Student: The target is a small hydrophilic protein from an unclassified Streptomyces, with this sequence: MTMGDEAAQQRKESEQRLLKAEHEVLGRENDLKDALRGDDPEAITRFRERLGEARRGLRNARGALER

The starting antibody Fv, numbered sequentially along its heavy chain (HC) and its light chain (LC), is: VH: EVQLQQSGAELVKPGASVKLSCKASGYTFTNHTMHWVKQRPGQGLEWIGLILPAFDDAYYNEKFKTRATLTVDKSSSTAYMQLSSLTSEDSAVYYCARPTLILILAVFDVWGTGTTVTVSS VL: QIVLTQSPALMAASPGEKVTITCSVSSSVDTGTLHWYQQKSETSPKPWIYGTSNLASGVPIRFSGSGSGTSYSLTISSLEAEDAATYYCQQAELGSSTFGGGTKLEIK

Predicted complex (target, then binder):
Amino acid sequence: MTMGDEAAQQRKESEQRLLKAEHEVLGRENDLKDALRGDDPEAITRFRERLGEARRGLRNARGALER
Amino acid sequence: EVQLQQSGAELVKPGASVKLSCKASGYTFTNHTMHWVKQRPGQGLEWIGLILPAFDDAYYNEKFKTRATLTVDKSSSTAYMQLSSLTSEDSAVYYCARPTLILILAVFDVWGTGTTVTVSS
Amino acid sequence: QIVLTQSPALMAASPGEKVTITCSVSSSVDTGTLHWYQQKSETSPKPWIYGTSNLASGVPIRFSGSGSGTSYSLTISSLEAEDAATYYCQQAELGSSTFGGGTKLEIK
Repeated sequence: MTMGDEAAQQRKESEQRLLKAEHEVLGRENDLKDALRGDDPEAITRFRERLGEARRGLRNARGALER
Repeated sequence: EVQLQQSGAELVKPGASVKLSCKASGYTFTNHTMHWVKQRPGQGLEWIGLILPAFDDAYYNEKFKTRATLTVDKSSSTAYMQLSSLTSEDSAVYYCARPTLILILAVFDVWGTGTTVTVSS
Repeated sequence: QIVLTQSPALMAASPGEKVTITCSVSSSVDTGTLHWYQQKSETSPKPWIYGTSNLASGVPIRFSGSGSGTSYSLTISSLEAEDAATYYCQQAELGSSTFGGGTKLEIK
């Protein structure tokens, strides 16, 4: 295992964490769309909060990959 | 070299379904999303949706949500799009495309070869 | 929701001329989400300019991109015959992507 191989492995792991964070955001965006379509105020509020959390997670995963 | 090889042209009748394939090579299939884009002759590009192969989970443009189905076969690194209830409006070239991992960009850095679908009675 | 309007839809210019193609976006967007593609006859689109102003690999330096907010442009400083193509702008976010209608650029 070289220093180059270790860096490549770390990048792959960061890419996988990013993809997972993207998946979370996409799921929460879908949940919010469904709640809006159903005009359910409690669900709308809940999924807005969850979407905010997912977006923060995505920003963190992007920052880790960019470093 | 990263490549997306798409299936051959399709000639189909109105009301039928079609399933298009996109075989990926040269990269880790499960580390990227895969997108599908429609292009009608003389018209622009229209985004259909995306799938995350790692999770086998798909997300759609509302315009296509009721008729398009995106799937993958991870063992063959192949993405599929099925489009049902075809009309003449569906006659187009369909592309698969992979975005970059440079994240806020979401630019499609690799495009498939395209599959022409012709819907005629 | 977001609408991208490209102008002009069709244009012709002579070799050596400066060409500017515009992309209007219906609401303000982050410059990092605005991209351009070149598509030649019978081929797939190619990434051309990403994040408003960054040239994709292999793109000649006579191309440049600029803009912010709702107004973006692609410029060719001195047109060459090989630049005949259709250019598309794209606004891309996670889970949503919209393209402009395209600008077909022909050589006189």

Tutor: All structures and binding effects here are model predictions, so experiments might show something different.

Student: What does the first step, HC Y59Q with LC L94F, do?

Tutor: The pair is predicted to bind worse. HC Tyr59, in CDR-H2, rests against target Leu26 and Asn30; glutamine keeps Leu26 but trades Asn30 for a hydrogen bond to target Glu29. LC Leu94, in CDR-L3, covers target Glu22, Val25 and Leu26, and phenylalanine adds Leu58. However, HC Leu50 and Leu52 both lose target Leu26, which may outweigh those gains.

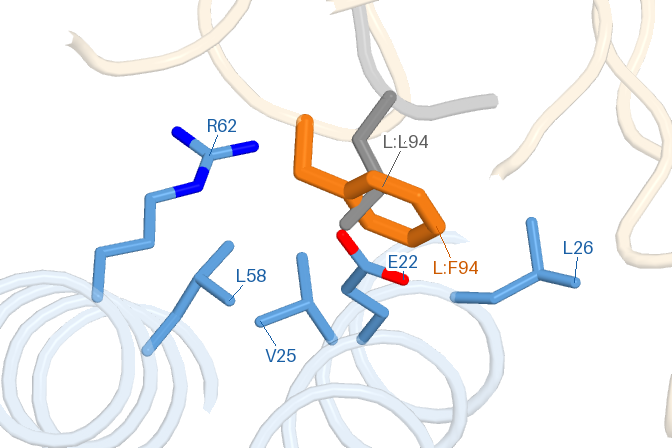
LC L94F is shown with target Glu22, Val25, Leu26, Leu58 and Arg62, the old side chain in gray, the new in orange and target residues in blue. Here and below, any dashes link polar atoms that lie close in one sampled model; the description keeps to bonds found in a majority of the models.

Student: What about HC F55M with HC D57N, both in CDR-H2?

Tutor: That variant is expected to be a much weaker binder. HC Phe55 lies against target Leu19, Lys20 and His23, and HC Asp57 hydrogen-bonds to that histidine. The variant cannot be placed reliably, so its contacts are unknown and neither mutation can be singled out.

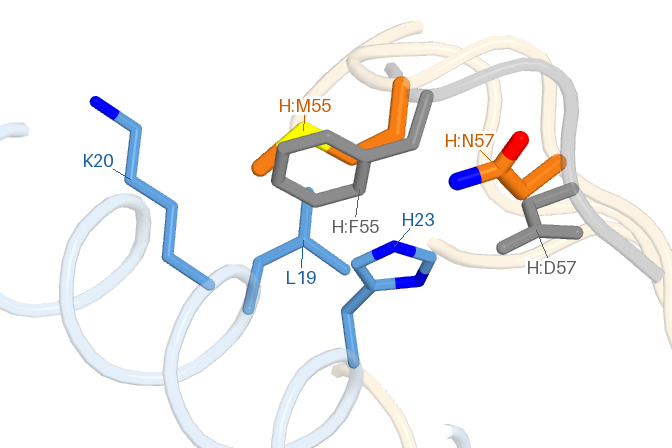
HC F55M and D57N appear beside target Leu19, Lys20 and His23.

Student: And HC D57E with HC Y59M?

Tutor: Together they are predicted to be very harmful. Glutamate lengthens the side chain that bonds to target His23, and methionine replaces the ring on target Leu26 and Asn30. Both add flexibility, a possible cost, though there is no dependable pose to check.

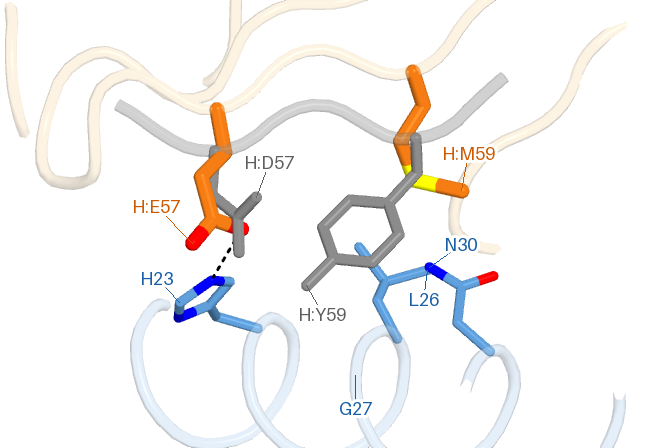
HC D57E and Y59M are drawn with target His23, Leu26, Gly27 and Asn30.

Student: How does HC T33D with LC G95N fare?

Tutor: It is predicted to bind far worse. HC Thr33, in CDR-H1, only grazes target Leu19 and Glu22, as LC Gly95 does target Leu26. The new pose is uncertain, but aspartate might repel that glutamate, or replacing glycine might strain CDR-L3.

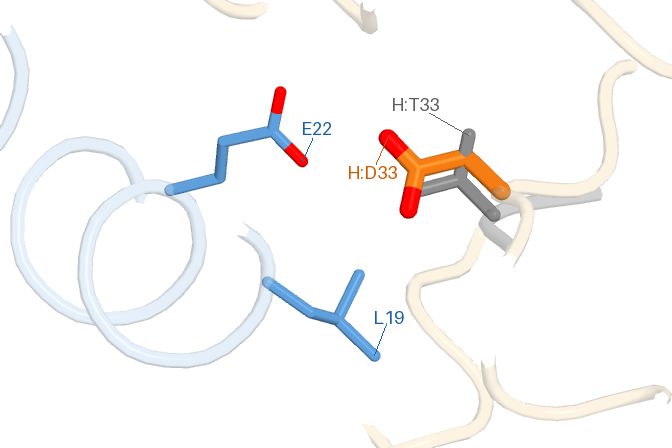
HC T33D is laid onto the earlier design's pose, near target Leu19 and Glu22.

Student: What happens with HC F55R alone?

Tutor: A much weaker binder is expected. No trustworthy pose emerges, but swapping the ring on target Leu19, Lys20 and His23 for a flexible cation plausibly sacrifices packing and brings positive charge near the lysine.

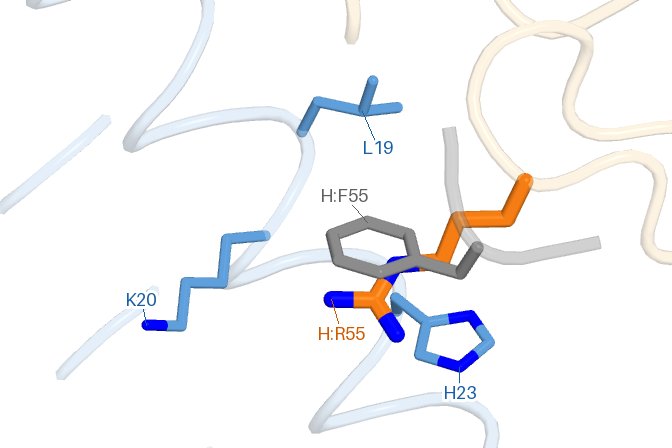
HC F55R is shown with target Leu19, Lys20 and His23.

Student: What about HC T28Q with LC L94R?

Tutor: This step is predicted to be harmful. In CDR-H1, glutamine turns a faint contact with target Lys12 into packing. LC Arg94 keeps target Val25 and Leu26 and forms a salt bridge with Glu29, but gives up Glu22, while HC Leu50 loses target Leu26. The new salt bridge apparently does not repay the lost packing.

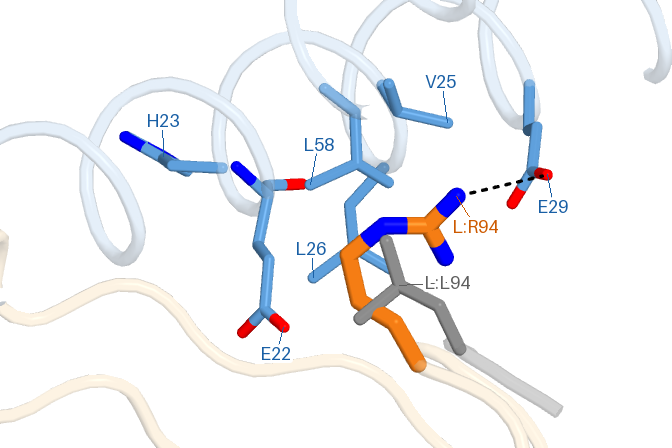
LC L94R appears among target Glu22, His23, Val25, Leu26, Glu29 and Leu58.

Student: And HC T33Y?

Tutor: It is predicted to bind worse. Where threonine hardly reaches the target, tyrosine presses against Leu19, Glu22 and Leu26 and hydrogen-bonds to the glutamate. Yet HC Asn31 loses its hydrogen bond to target Glu15, and HC Leu50 leaves target Leu26. The larger ring may gain contacts at its neighbors' expense.

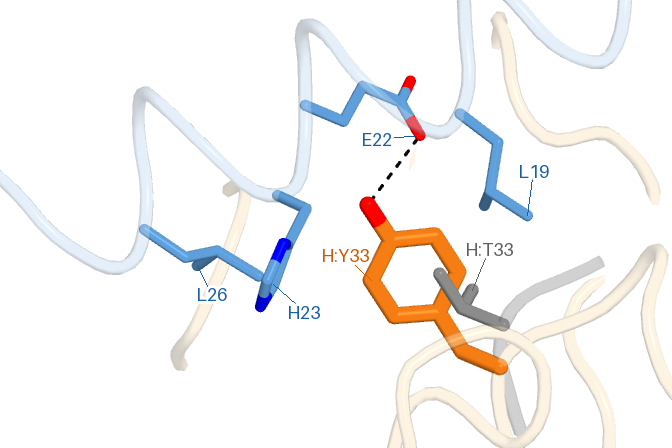
HC T33Y is drawn with target Leu19, Glu22, His23 and Leu26.

Student: How about HC L50Y, in CDR-H2?

Tutor: That is expected to give a weaker binder. The leucine makes a hydrophobic contact with target Leu26. Tyrosine may be too bulky there, although its placement is too uncertain to tell.

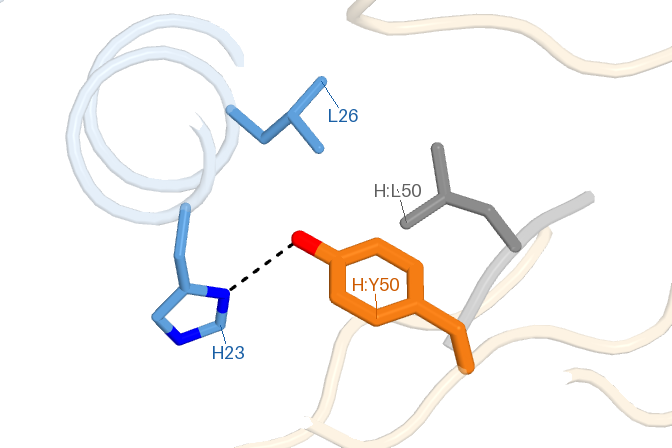
HC L50Y is shown beside target His23 and Leu26.

Student: What do HC T30A and HC Y59I do together?

Tutor: They are predicted to be very harmful. HC Thr30, in CDR-H1, merely brushes target Leu19, whereas HC Tyr59 sits against target Leu26 and Asn30. Branched isoleucine may be a poor substitute for a flat ring, but paired mutations and an unreliable pose leave the cause open.

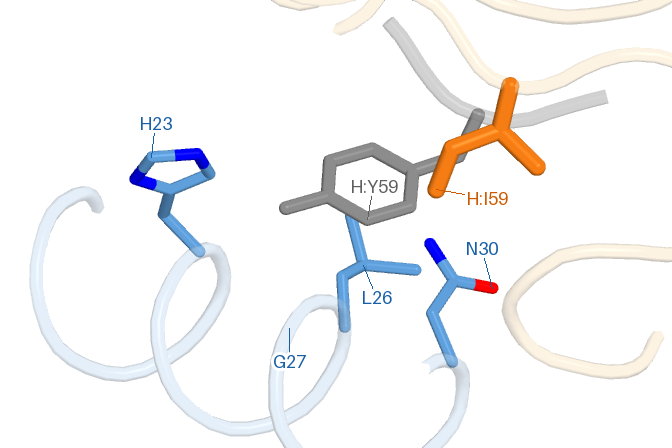
HC Y59I appears with target His23, Leu26, Gly27 and Asn30.

Student: And HC F55Y with HC I104T?

Tutor: This variant is predicted to bind better, and it replaces the start as the best design so far. HC Tyr55 preserves the ring's contacts with target Leu19, Lys20 and His23 while adding a hydroxyl. In CDR-H3, HC Ile104 leans on target Arg62, whereas threonine gives a backbone hydrogen bond to target Glu66. More polar groups may suit these charged surroundings, but either mutation could be responsible.

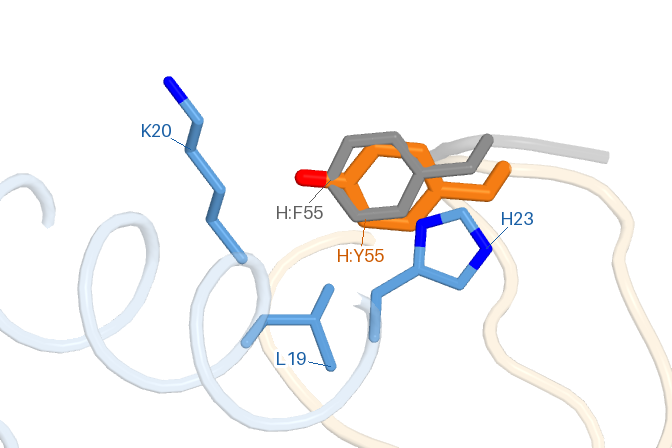
HC F55Y is drawn with target Leu19, Lys20 and His23.

Student: On that background, what about HC Y59H with LC L94P?

Tutor: The result is expected to be a weaker binder. HC His59 keeps target Leu26 but loses Asn30. LC Pro94 only skims target Leu26 and Leu58, where leucine covers Glu22, Val25 and Leu26. HC Leu105 picks up target Arg62, but HC Thr104 loses its bond to target Glu66. The smaller side chains probably fill the site less well.

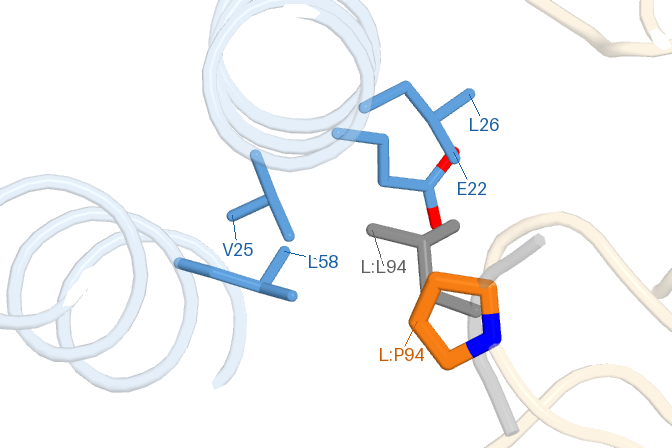
LC L94P is shown with target Glu22, Val25, Leu26 and Leu58.

Student: How does HC H32N with HC L52F fare?

Tutor: The pair is predicted to be helpful, and both mutations are carried forward. In CDR-H2, HC Phe52 retains leucine's contacts with target Leu19, His23 and Leu26 and adds Glu22. In CDR-H1, HC His32 grazes target Glu15 and Leu19, and asparagine only Leu19. HC Leu103 gains target Leu18 and Glu22, while HC Asn31 loses target Glu15 and HC Leu101 loses target Glu15 and Leu18. Broader coverage of the helix by the ring is a plausible reason, though it is not isolated.

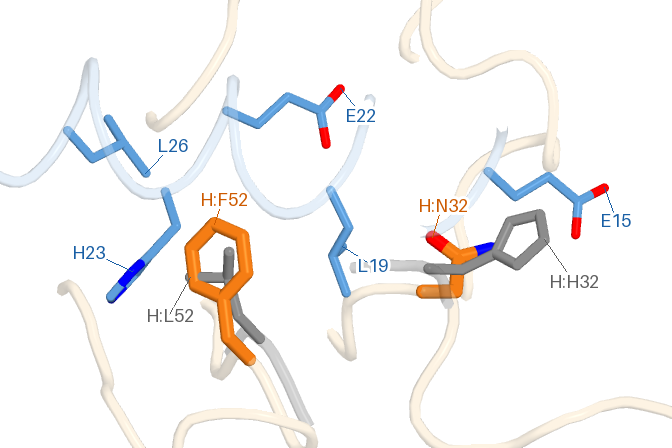
HC H32N and L52F appear with target Glu15, Leu19, Glu22, His23 and Leu26.

Student: What happens with HC D57Y?

Tutor: It is expected to be a stronger binder and becomes the best design so far. Aspartate touches and hydrogen-bonds to target His23. Tyrosine instead lies across target His23, Leu26 and Gly27 and hydrogen-bonds to Asn30. Glycine has no side chain, so it probably leaves room for a ring.

HC Tyr59 also gains hydrogen bonds to target Glu29 and Lys33, and the framework's HC Glu62 forms a salt bridge with that lysine. These gains seem to outweigh HC Leu103 leaving target Leu18 and Glu22, and HC Thr104 losing its bond to target Glu66.

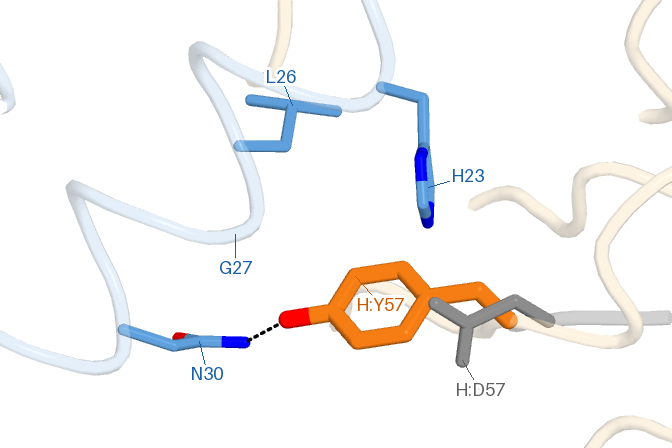
HC D57Y is drawn with target His23, Leu26, Gly27 and Asn30.

Student: And HC N31L with HC Y55Q?

Tutor: That combination is predicted to bind far worse. HC Asn31, in CDR-H1, scarcely meets target Leu19, while leucine settles against target Lys12 and Gln16. HC Gln55 keeps target His23 but loses Leu19 and Lys20. The missing ring is the likelier cause, though the mutations come together.

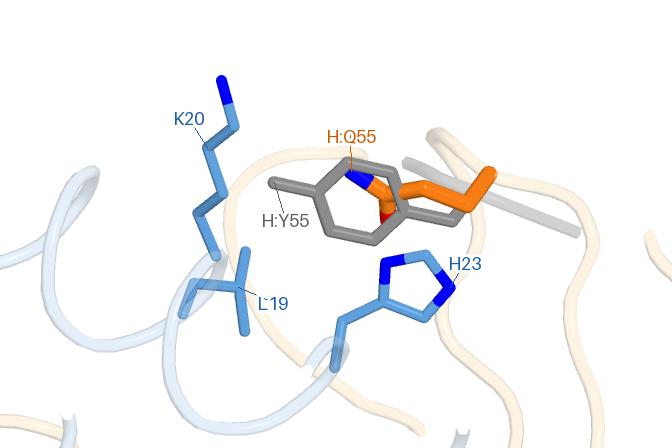
HC Y55Q is shown beside target Leu19, Lys20 and His23.

Student: What about LC L94E?

Tutor: This mutation is predicted to be harmful. Glutamate keeps target Val25 and reaches Leu58, but loses Glu22 and Leu26. A carboxylate probably suits this hydrophobic patch poorly, especially with target Glu22 nearby.

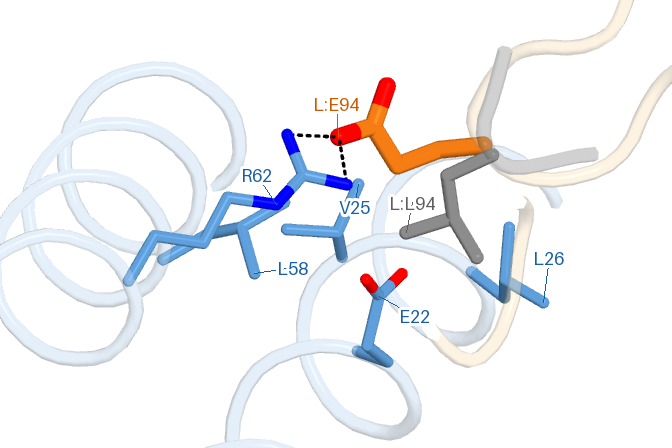
LC L94E appears with target Glu22, Val25, Leu26, Leu58 and Arg62.

Student: How does HC Y55T do?

Tutor: A much weaker binder is expected. Threonine holds target His23 but loses Leu19 and Lys20, and a new hydrogen bond from HC Asn31 to target Gln16 does not compensate. As a lone mutation, it supports the idea that this position needs a ring's breadth.

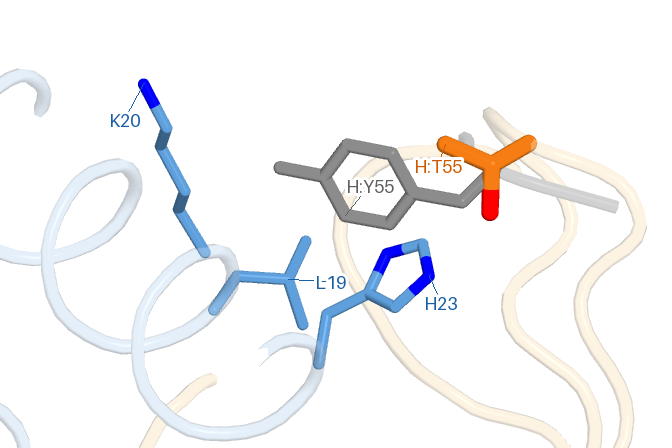
HC Y55T is drawn with target Leu19, Lys20 and His23.

Student: And HC Y59S?

Tutor: It is predicted to bind far worse. Tyrosine lies against target Leu26 and Asn30 and hydrogen-bonds to Glu29 and Lys33, whereas serine makes no lasting contact. The pose shifts, parting HC Leu50, Phe52 and Tyr55 from target Leu26, His23 and Lys20, respectively. LC Asp30 gains a salt bridge with target Arg55, but LC Glu93 comes against the like-charged target Glu29. This suggests that the tyrosine helps hold the whole interface in register.

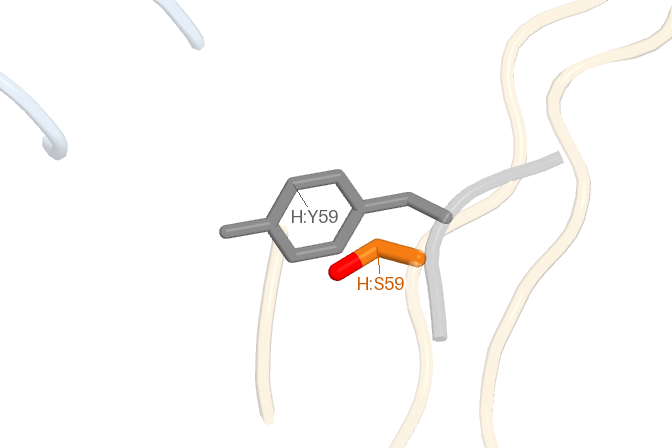
HC Y59S is shown with the old binder laid onto the new pose and no target residue near enough to draw.

Student: Which design is best overall?

Tutor: The one carrying HC H32N, L52F, F55Y, D57Y and I104T. It is predicted to bind far better than the start, with a confidently modelled interface. Its sequence is: VH: EVQLQQSGAELVKPGASVKLSCKASGYTFTNNTMHWVKQRPGQGLEWIGLIFPAYDYAYYNEKFKTRATLTVDKSSSTAYMQLSSLTSEDSAVYYCARPTLILTLAVFDVWGTGTTVTVSS VL: QIVLTQSPALMAASPGEKVTITCSVSSSVDTGTLHWYQQKSETSPKPWIYGTSNLASGVPIRFSGSGSGTSYSLTISSLEAEDAATYYCQQAELGSSTFGGGTKLEIK

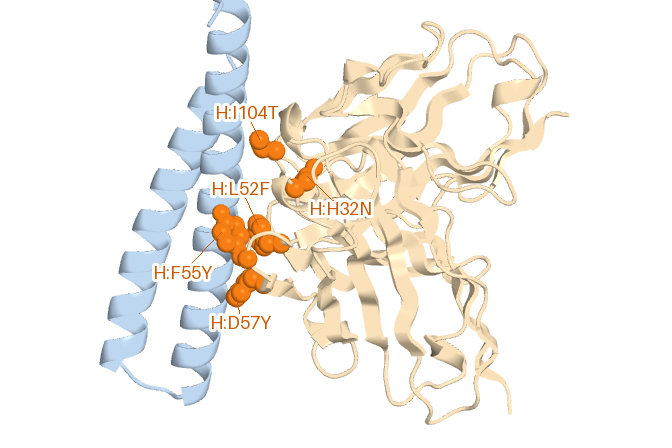
The whole final complex has the target in pale blue, the binder in pale orange and side chains that differ from the start as orange spheres.

Student: So what does this target want from a binder?

Tutor: The predictions favor an aromatic CDR-H2 lying along the target helix from Leu19 to Lys33. HC Phe52 covers target Leu19, Glu22, His23 and Leu26, and a ring at HC 55 spans target Leu19, Lys20 and His23. Tyrosines at HC 57 and 59 combine packing around target Leu26 with hydrogen bonds to Asn30, Glu29 and Lys33. Leucines at HC 50 and LC 94 complete that hydrophobic cluster. At the edges, HC Glu62 pairs with target Lys33 and HC Thr104 rests against target Arg62.

The predictions argue against removing the rings at HC 55 or 59, placing charge at HC 55 or LC 94, and putting bulky tyrosine at HC 33 or 50. They also caution against adding a hydrogen bond or salt bridge at the price of packing around target Leu26.